The target is a DUF448 domain-containing protein from Campylobacterota.

Target sequence: MKKRVPIRMCIVCQKRELQNSLIRVQKRENKAVLYSGEGRSFYLCKACLSGKHISNIISGRMKIDKRSVEVLLKELSSNVED

Starting antibody Fv, with heavy (H:) and light (L:) chains each numbered sequentially: VH: QVQLQQWGAGLLKPSETLSLTCAVYGVSISDDDWYWIRQPPGKGLEWIGEIYDDGDANYNPSLKSRVTISVDTSKNQFSLKLSSVTAADTAVYYCARADELGGSGAQIAIDIWGQGTMVTVSS VL: DIQMTQSPSSLSASVGDRVTITCRASQSINSRLNWYQQKPGKAPKLLIYAASSLQSGVPSRFSGSGSGTDFTLTISSLQPEDFATYYCQQSLSMPETFGQGTKLEIK

Modelled complex:
Amino acid sequence: MKKRVPIRMCIVCQKRELQNSLIRVQKRENKAVLYSGEGRSFYLCKACLSGKHISNIISGRMKIDKRSVEVLLKELSSNVED
Amino acid sequence: QVQLQQWGAGLLKPSETLSLTCAVYGVSISDDDWYWIRQPPGKGLEWIGEIYDDGDANYNPSLKSRVTISVDTSKNQFSLKLSSVTAADTAVYYCARADELGGSGAQIAIDIWGQGTMVTVSS
Amino acid sequence: DIQMTQSPSSLSASVGDRVTITCRASQSINSRLNWYQQKPGKAPKLLIYAASSLQSGVPSRFSGSGSGTDFTLTISSLQPEDFATYYCQQSLSMPETFGQGTKLEIK
Repeated sequence: MKKRVPIRMCIVCQKRELQNSLIRVQKRENKAVLYSGEGRSFYLCKACLSGKHISNIISGRMKIDKRSVEVLLKELSSNVED
Repeated sequence: QVQLQQWGAGLLKPSETLSLTCAVYGVSISDDDWYWIRQPPGKGLEWIGEIYDDGDANYNPSLKSRVTISVDTSKNQFSLKLSSVTAADTAVYYCARADELGGSGAQIAIDIWGQGTMVTVSS
Repeated sequence: DIQMTQSPSSLSASVGDRVTITCRASQSINSRLNWYQQKPGKAPKLLIYAASSLQSGVPSRFSGSGSGTDFTLTISSLQPEDFATYYCQQSLSMPETFGQGTKLEIK
């Protein structure tokens, strides 16, 4: 049985990584939310969570409301600390 | 065992839309990642873009405003459209399969190539 | 964009020679470097992936080494069928980029 872990790309740094090493998020109604199992998704590497201007990059590339991106990033940063 | 066969019009006038199709044999198109790459005569290779098994595409920023890559799963085919062509778009165009090799990292390489289609944009 | 610079641009060598081609990335790509061979009128063919791993069906006289920014393709004993152009390619980040090629001519 051929079952490979997909390779996807971080939306911020655009580097290729294994899908399961990336944070999977999705766009819903111009908002950024964690992936819920279906729908179009995009990916973020953990290293980029601490980068500057990443909310601008994500908002621009995914055409998502910047405040929603900022809320998600703050939630993700809190979870990573744990 | 995996083979790619490509076709499309090879002679275009400026401002027309380049349209190429690649048929995939020996594997389901939904199982792998697929590239378009071009090579101007006597020059090097340029990555145009890719389409993932879930239908999402990524494009070279230099071409992004003019490029569309699409998949037709019922025909096991994927396609390239490049709008508003000029003489600078004259090249051999390749479809290709990108595969993860090595098993433990994101070690992607282009292991299967189509035969190439020469596209000439006239004056 | 990560730029890939190959050297030399061309070289001539005799059958049996050891040939070395280098590739330099403008920033670290770890080991995400591939080598391709292209003969006139043909599509490229994958030789080496992940900097040093030999693709199935490729003769063992081909080898790759390096990591980070500096990479080498070596042909240990040149054969007449090795006349071709060789390209390195980084697969770390979009857009993926190729070196400008090294044309190998057999004397």

All structures and outcomes here are computed predictions, and none has been tested experimentally.

## Variant 1: H:Asp53Glu + L:Ser91Arg

This pair ranks worse than the starting design, which serves as the template, the best design so far. In the template, H:Asp53 in CDR-H2 forms a salt bridge with target Arg8, and L:Ser91 in CDR-L3 grazes target Arg16. Glutamate lengthens the acid, while arginine brings positive charge near a basic residue. The variant cannot be placed reliably on the target, and either mutation could be responsible.

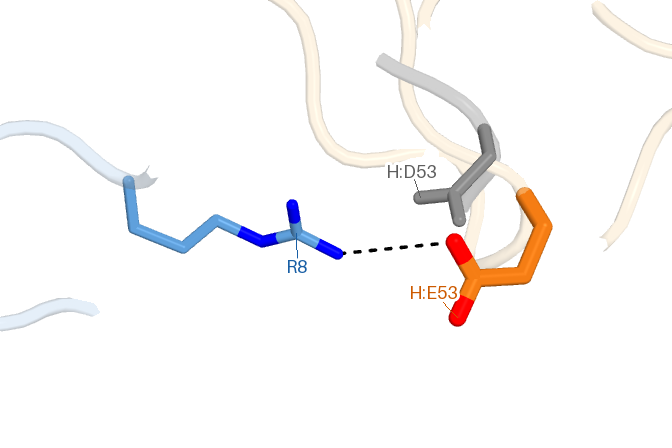
H:Asp53Glu near target Arg8, with the old side chain gray, the new one orange and the target blue. Dashes in these pictures mark polar contacts in a single prediction; the discussion ignores those that don't recur across predictions.

## Variant 2: L:Arg32Asp

Reversing this CDR-L1 charge ranks far worse. L:Arg32 donates a hydrogen bond to the backbone of target Arg16 and forms a salt bridge with target Glu17. Aspartate cannot donate that bond and would be expected to repel Glu17. No dependable model of the complex emerges.

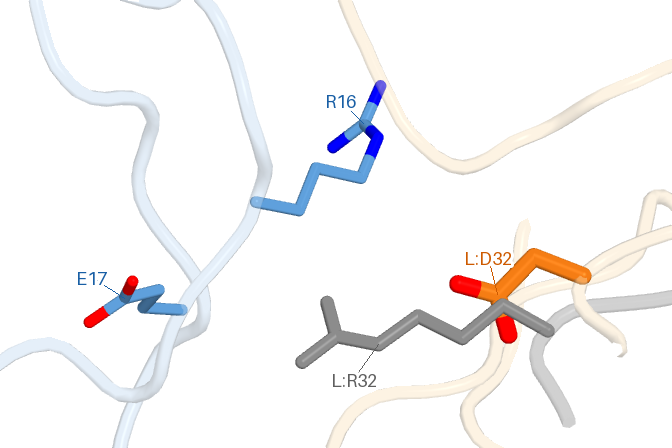
L:Arg32Asp with target Arg16 and Glu17.

## Variant 3: L:Ser91Tyr

With tyrosine here, the design ranks far worse. The small serine only brushes target Arg16, so there is little direct contact to lose. An aromatic ring may crowd the neighboring loops, but the variant's placement is too uncertain to show this.

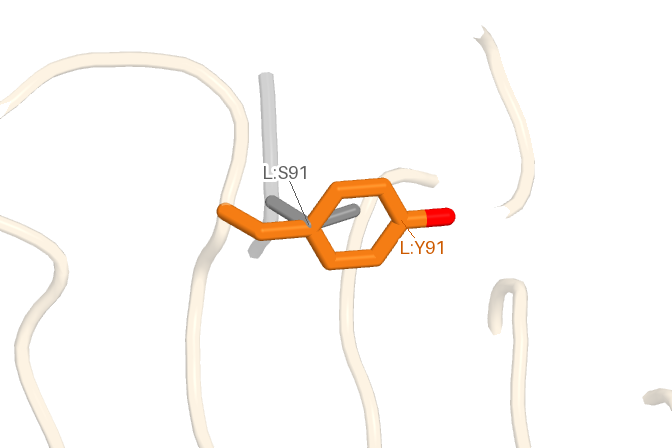
L:Ser91Tyr, with no target residue close enough to be drawn.

## Variant 4: L:Leu92Asn

This variant ranks better and becomes the template. Asparagine keeps the CDR-L3 backbone hydrogen bond to the backbone of target Arg16 but gives up leucine's contact with target Lys15. A polar amide may suit these charged surroundings better.

Elsewhere, H:Asp56 gains a hydrogen bond to target Ser41, and H:Glu100 settles against target Arg4. L:Ser93 leaves Lys15, and salt bridges disappear from H:Asp54 to target Arg8 and from L:Arg32 to target Glu17. With so much shifting, no single contact explains the gain.

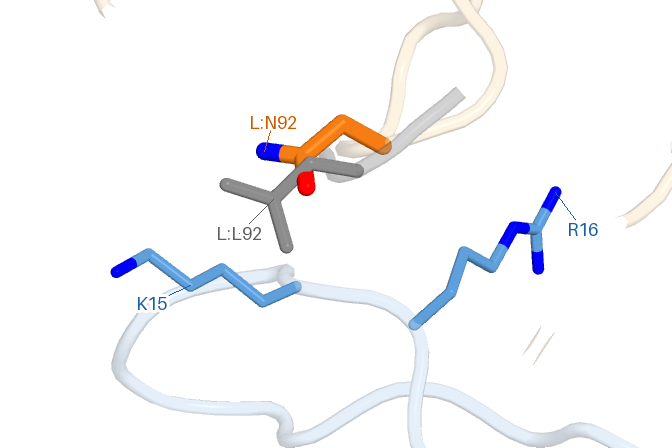
L:Leu92Asn with target Lys15 and Arg16.

## Variant 5: L:Arg32Tyr

Tyrosine ranks far worse than arginine and leaves the binding arrangement unresolved. In this template, L:Arg32 bonds to the backbone of target Arg16 without pairing with Glu17. That suggests its value goes beyond the salt bridge, and that a rigid ring cannot reproduce its reach.

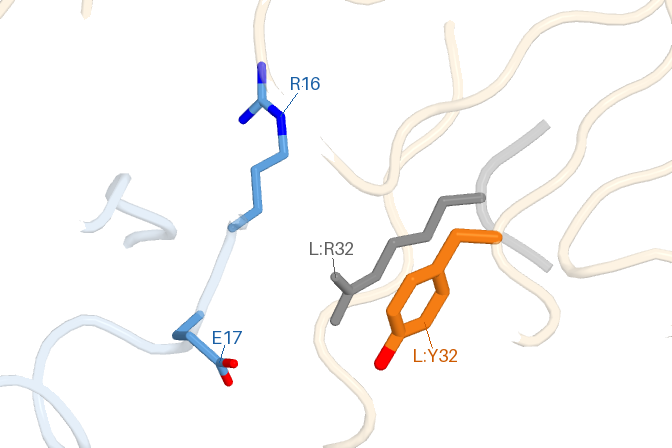
L:Arg32Tyr with target Arg16 and Glu17.

## Variant 6: H:Asn58Glu

The variant ranks about the same, so the template stays. In CDR-H2, glutamate trades asparagine's faint contact with target Met9 for a salt bridge with target Arg40. The H:Ala57 backbone also bonds to Arg40, and H:Asp54 regains target Arg8. However, H:Asp33 loses Arg8, H:Asp56 loses its bond to target Ser41, and H:Glu100 leaves target Arg4. These changes may simply cancel.

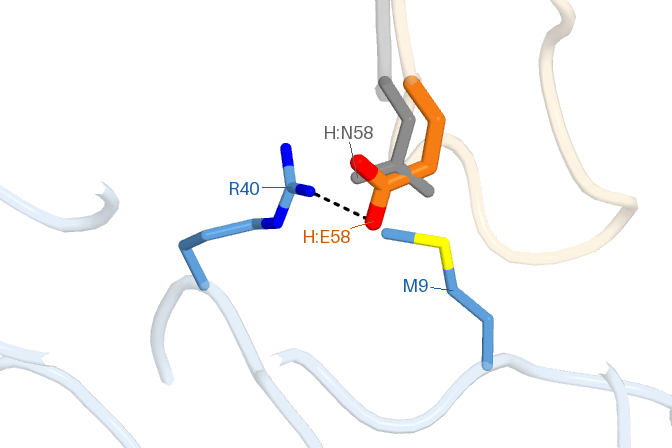
H:Asn58Glu with target Met9 and Arg40.

## Variant 7: H:Ile108Leu + L:Met94Phe

Together these mutations rank better, and both enter the template. H:Leu108 in CDR-H3 rests against target Ile7 and Arg16, as isoleucine does. L:Phe94 in CDR-L3 preserves methionine's contacts with target Met9 and Gln14, including the backbone hydrogen bond to Gln14.

The H:Ala57 backbone and H:Asn58 gain hydrogen bonds to target Arg40, while bonds from H:Tyr35 to Arg16 and from H:Asp56 to target Ser41 are lost. A snugger hydrophobic fit is plausible, but neither mutation can be credited alone.

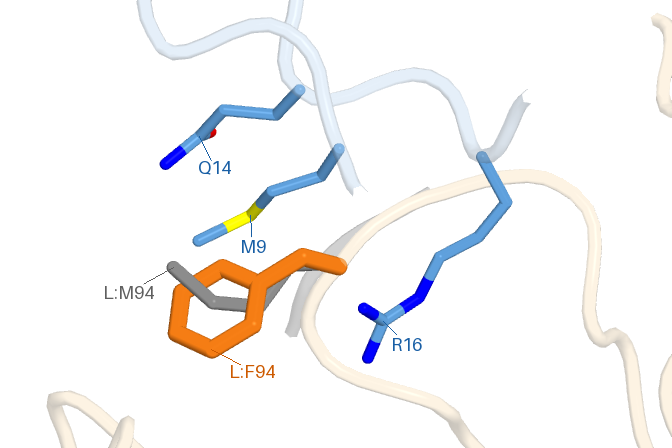
L:Met94Phe with target Met9, Gln14 and Arg16.

## Variant 8: L:Phe94Arg

Arginine at this position ranks far worse, and the complex can no longer be modelled with confidence. Phenylalanine, like methionine, offers a nonpolar surface to target Met9 and Gln14. Arginine probably suits that patch poorly, and it adds positive charge facing an already basic target.

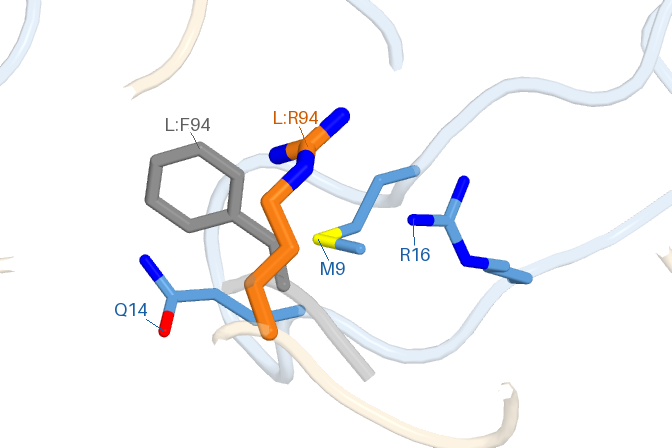
L:Phe94Arg with target Met9, Gln14 and Arg16.

## Variant 9: L:Arg32Gln

The neutral amide ranks far worse. L:Arg32 sits near the like charge of target Lys15 while bonding to the backbone of target Arg16. Glutamine would remove that repulsion and can donate hydrogen bonds, yet it yields no trustworthy placement. Together with aspartate and tyrosine, it suggests a need for arginine's long reach and guanidinium group.

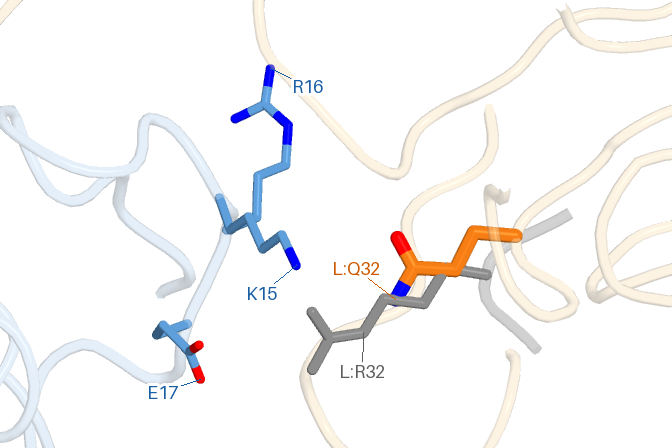
L:Arg32Gln with target Lys15, Arg16 and Glu17.

## Variant 10: H:Asp56Leu

Leucine ranks worse than the template's aspartate. H:Asp56 in CDR-H2 lies against target Arg40 and accepts a hydrogen bond from the backbone of target Ser41. Leucine's side chain cannot accept that bond and only skims both residues. H:Ala57 and H:Asn58 also lose their bonds to Arg40, so the aspartate may steady this whole stretch.

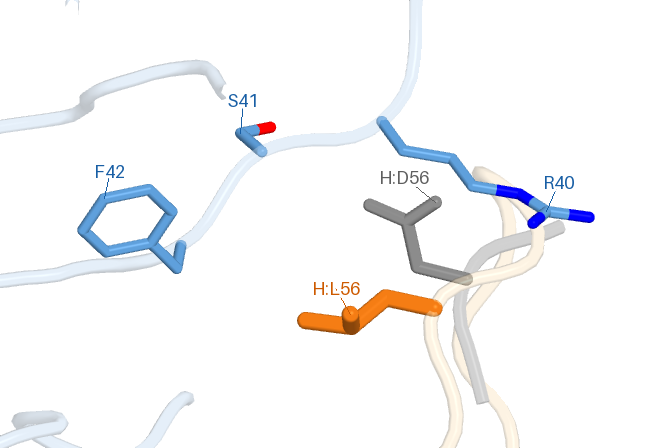
H:Asp56Leu with target Arg40, Ser41 and Phe42.

## Variant 11: H:Asn58Asp + H:Glu100Asp

The double mutant ranks worse. H:Asp58 forms a salt bridge with target Arg40, replacing asparagine's hydrogen bond to it and contact with target Met9. The shorter H:Asp100 in CDR-H3 still meets target Ile7. H:Asp33 switches from target Arg8 to Arg4, and H:Asp54 picks up Arg8. Blame cannot be divided, but as in variant 6, a new salt bridge to Arg40 comes without an overall gain.

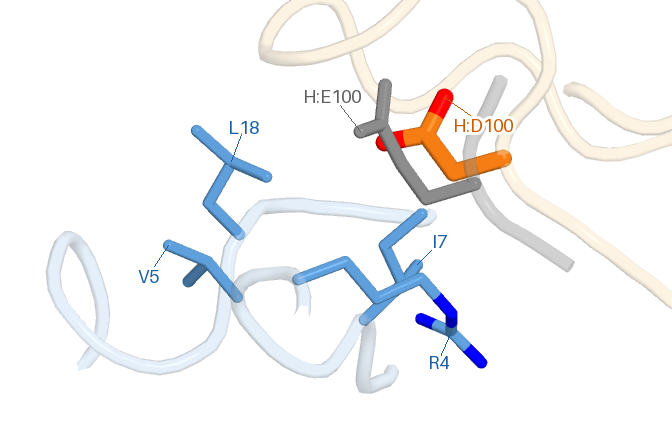
H:Glu100Asp with target Arg4, Val5, Ile7 and Leu18.

## Variant 12: L:Ser91Asp

This mutation ranks far worse. Aspartate, like serine, only grazes target Arg16 and forms no salt bridge. Meanwhile, L:Arg32 loses its bond to the Arg16 backbone and moves away from target Lys15, and H:Asn58 leaves target Met9. Given the tyrosine result, this position may need a small, neutral side chain that leaves its neighbors undisturbed.

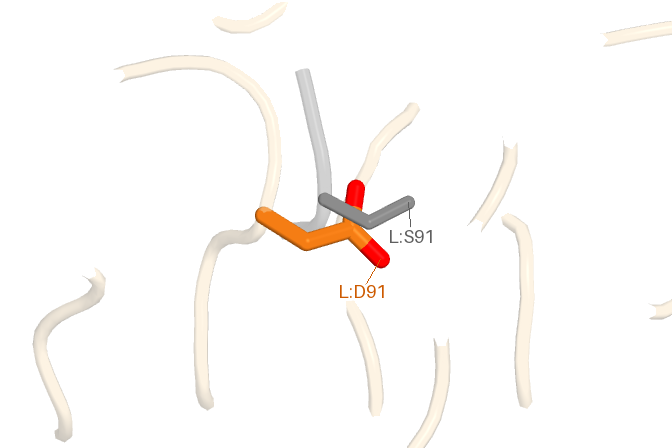
L:Ser91Asp, with no target residue near enough to be shown.

## Variant 13: L:Asn92Thr

Threonine ranks far worse than asparagine. The backbone bond to target Arg16 survives, but the contact that L:Asn92 makes with target Lys15 in this template is gone, and L:Arg32 no longer sits near Lys15. Branching close to the backbone might strain the loop, though these modest contact changes do not explain so large a drop.

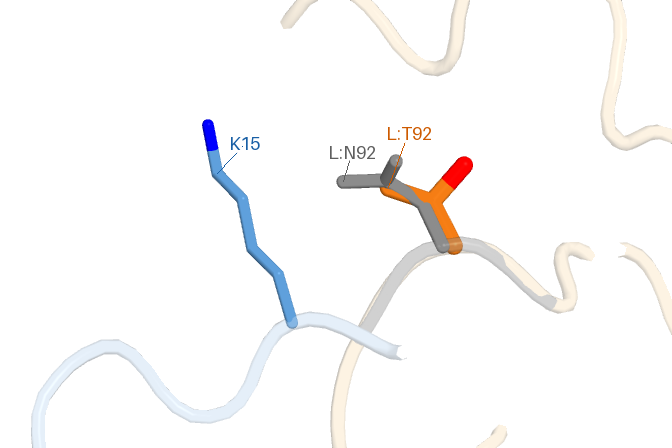
L:Asn92Thr with target Lys15.

## Variant 14: H:Glu100Phe + L:Asn30Ser

This combination ranks far worse. H:Phe100 lies against target Ile7 just as glutamate does, while L:Ser30 in CDR-L1 loses asparagine's glancing contact with target Lys15. Removing an acid near a basic surface could be costly, but the contacts reveal no clear cause, and the mutations are not tested separately.

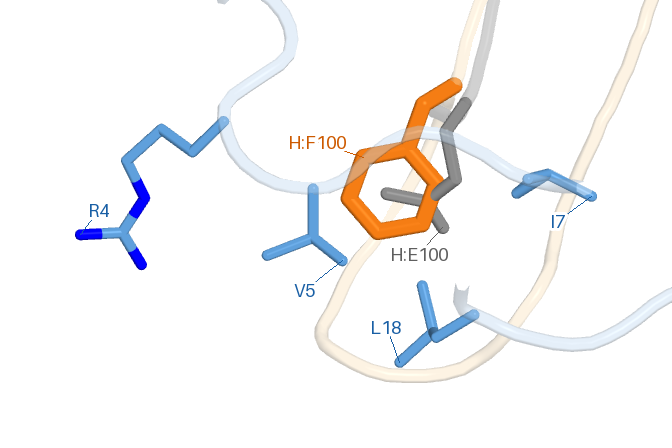
H:Glu100Phe with target Arg4, Val5, Ile7 and Leu18.

## Variant 15: H:Ala57Thr

The threonine variant ranks better and is kept. Both residues bond to target Arg40 through their CDR-H2 backbone, and no new contact accounts for the gain. Threonine may help hold the loop in a suitable shape.

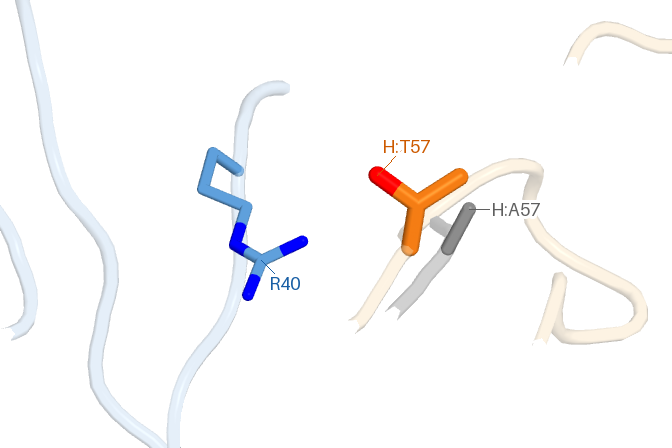
H:Ala57Thr with target Arg40.

## What the target wants

The best design carries H:Ala57Thr + H:Ile108Leu + L:Leu92Asn + L:Met94Phe. It ranks far better than the start, and its interface is predicted with confidence.

Final sequence: VH: QVQLQQWGAGLLKPSETLSLTCAVYGVSISDDDWYWIRQPPGKGLEWIGEIYDDGDTNYNPSLKSRVTISVDTSKNQFSLKLSSVTAADTAVYYCARADELGGSGAQLAIDIWGQGTMVTVSS VL: DIQMTQSPSSLSASVGDRVTITCRASQSINSRLNWYQQKPGKAPKLLIYAASSLQSGVPSRFSGSGSGTDFTLTISSLQPEDFATYYCQQSNSFPETFGQGTKLEIK

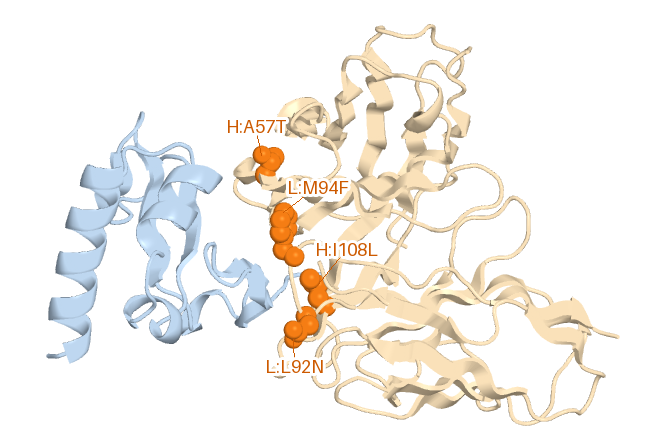
The whole final complex, with the target pale blue, the binder pale orange and side chains that differ from the start as orange spheres.

The predictions favor an acidic binder surface facing the target's arginines. H:Asp33 and H:Asp53 pair with target Arg8, H:Asp54 with Arg24, and H:Glu50 and L:Glu96 with Arg16, while H:Tyr52 contacts both Arg8 and Arg16. Around target Arg40 and Ser41, they favor hydrogen bonding from H:Asp56, H:Asn58 and the backbone of H:Thr57.

Nonpolar contact complements these charges. H:Ala106, H:Leu108 and H:Glu100 meet target Ile7, and a hydrophobic residue such as L:Phe94 covers target Met9 and Gln14. The target's backbone at Gln14 and Arg16 is held by the backbones of L:Phe94 and L:Asn92 and by the side chain of L:Arg32, which outranks every replacement tried despite its positive charge.

The predictions argue against replacing L:Arg32, adding bulk or charge at L:Ser91, or placing threonine at L:92, arginine at L:94 or leucine at H:56. They also give no reason to add acids indiscriminately, since charge appears to help only where it fits the surrounding hydrogen bonds and packing.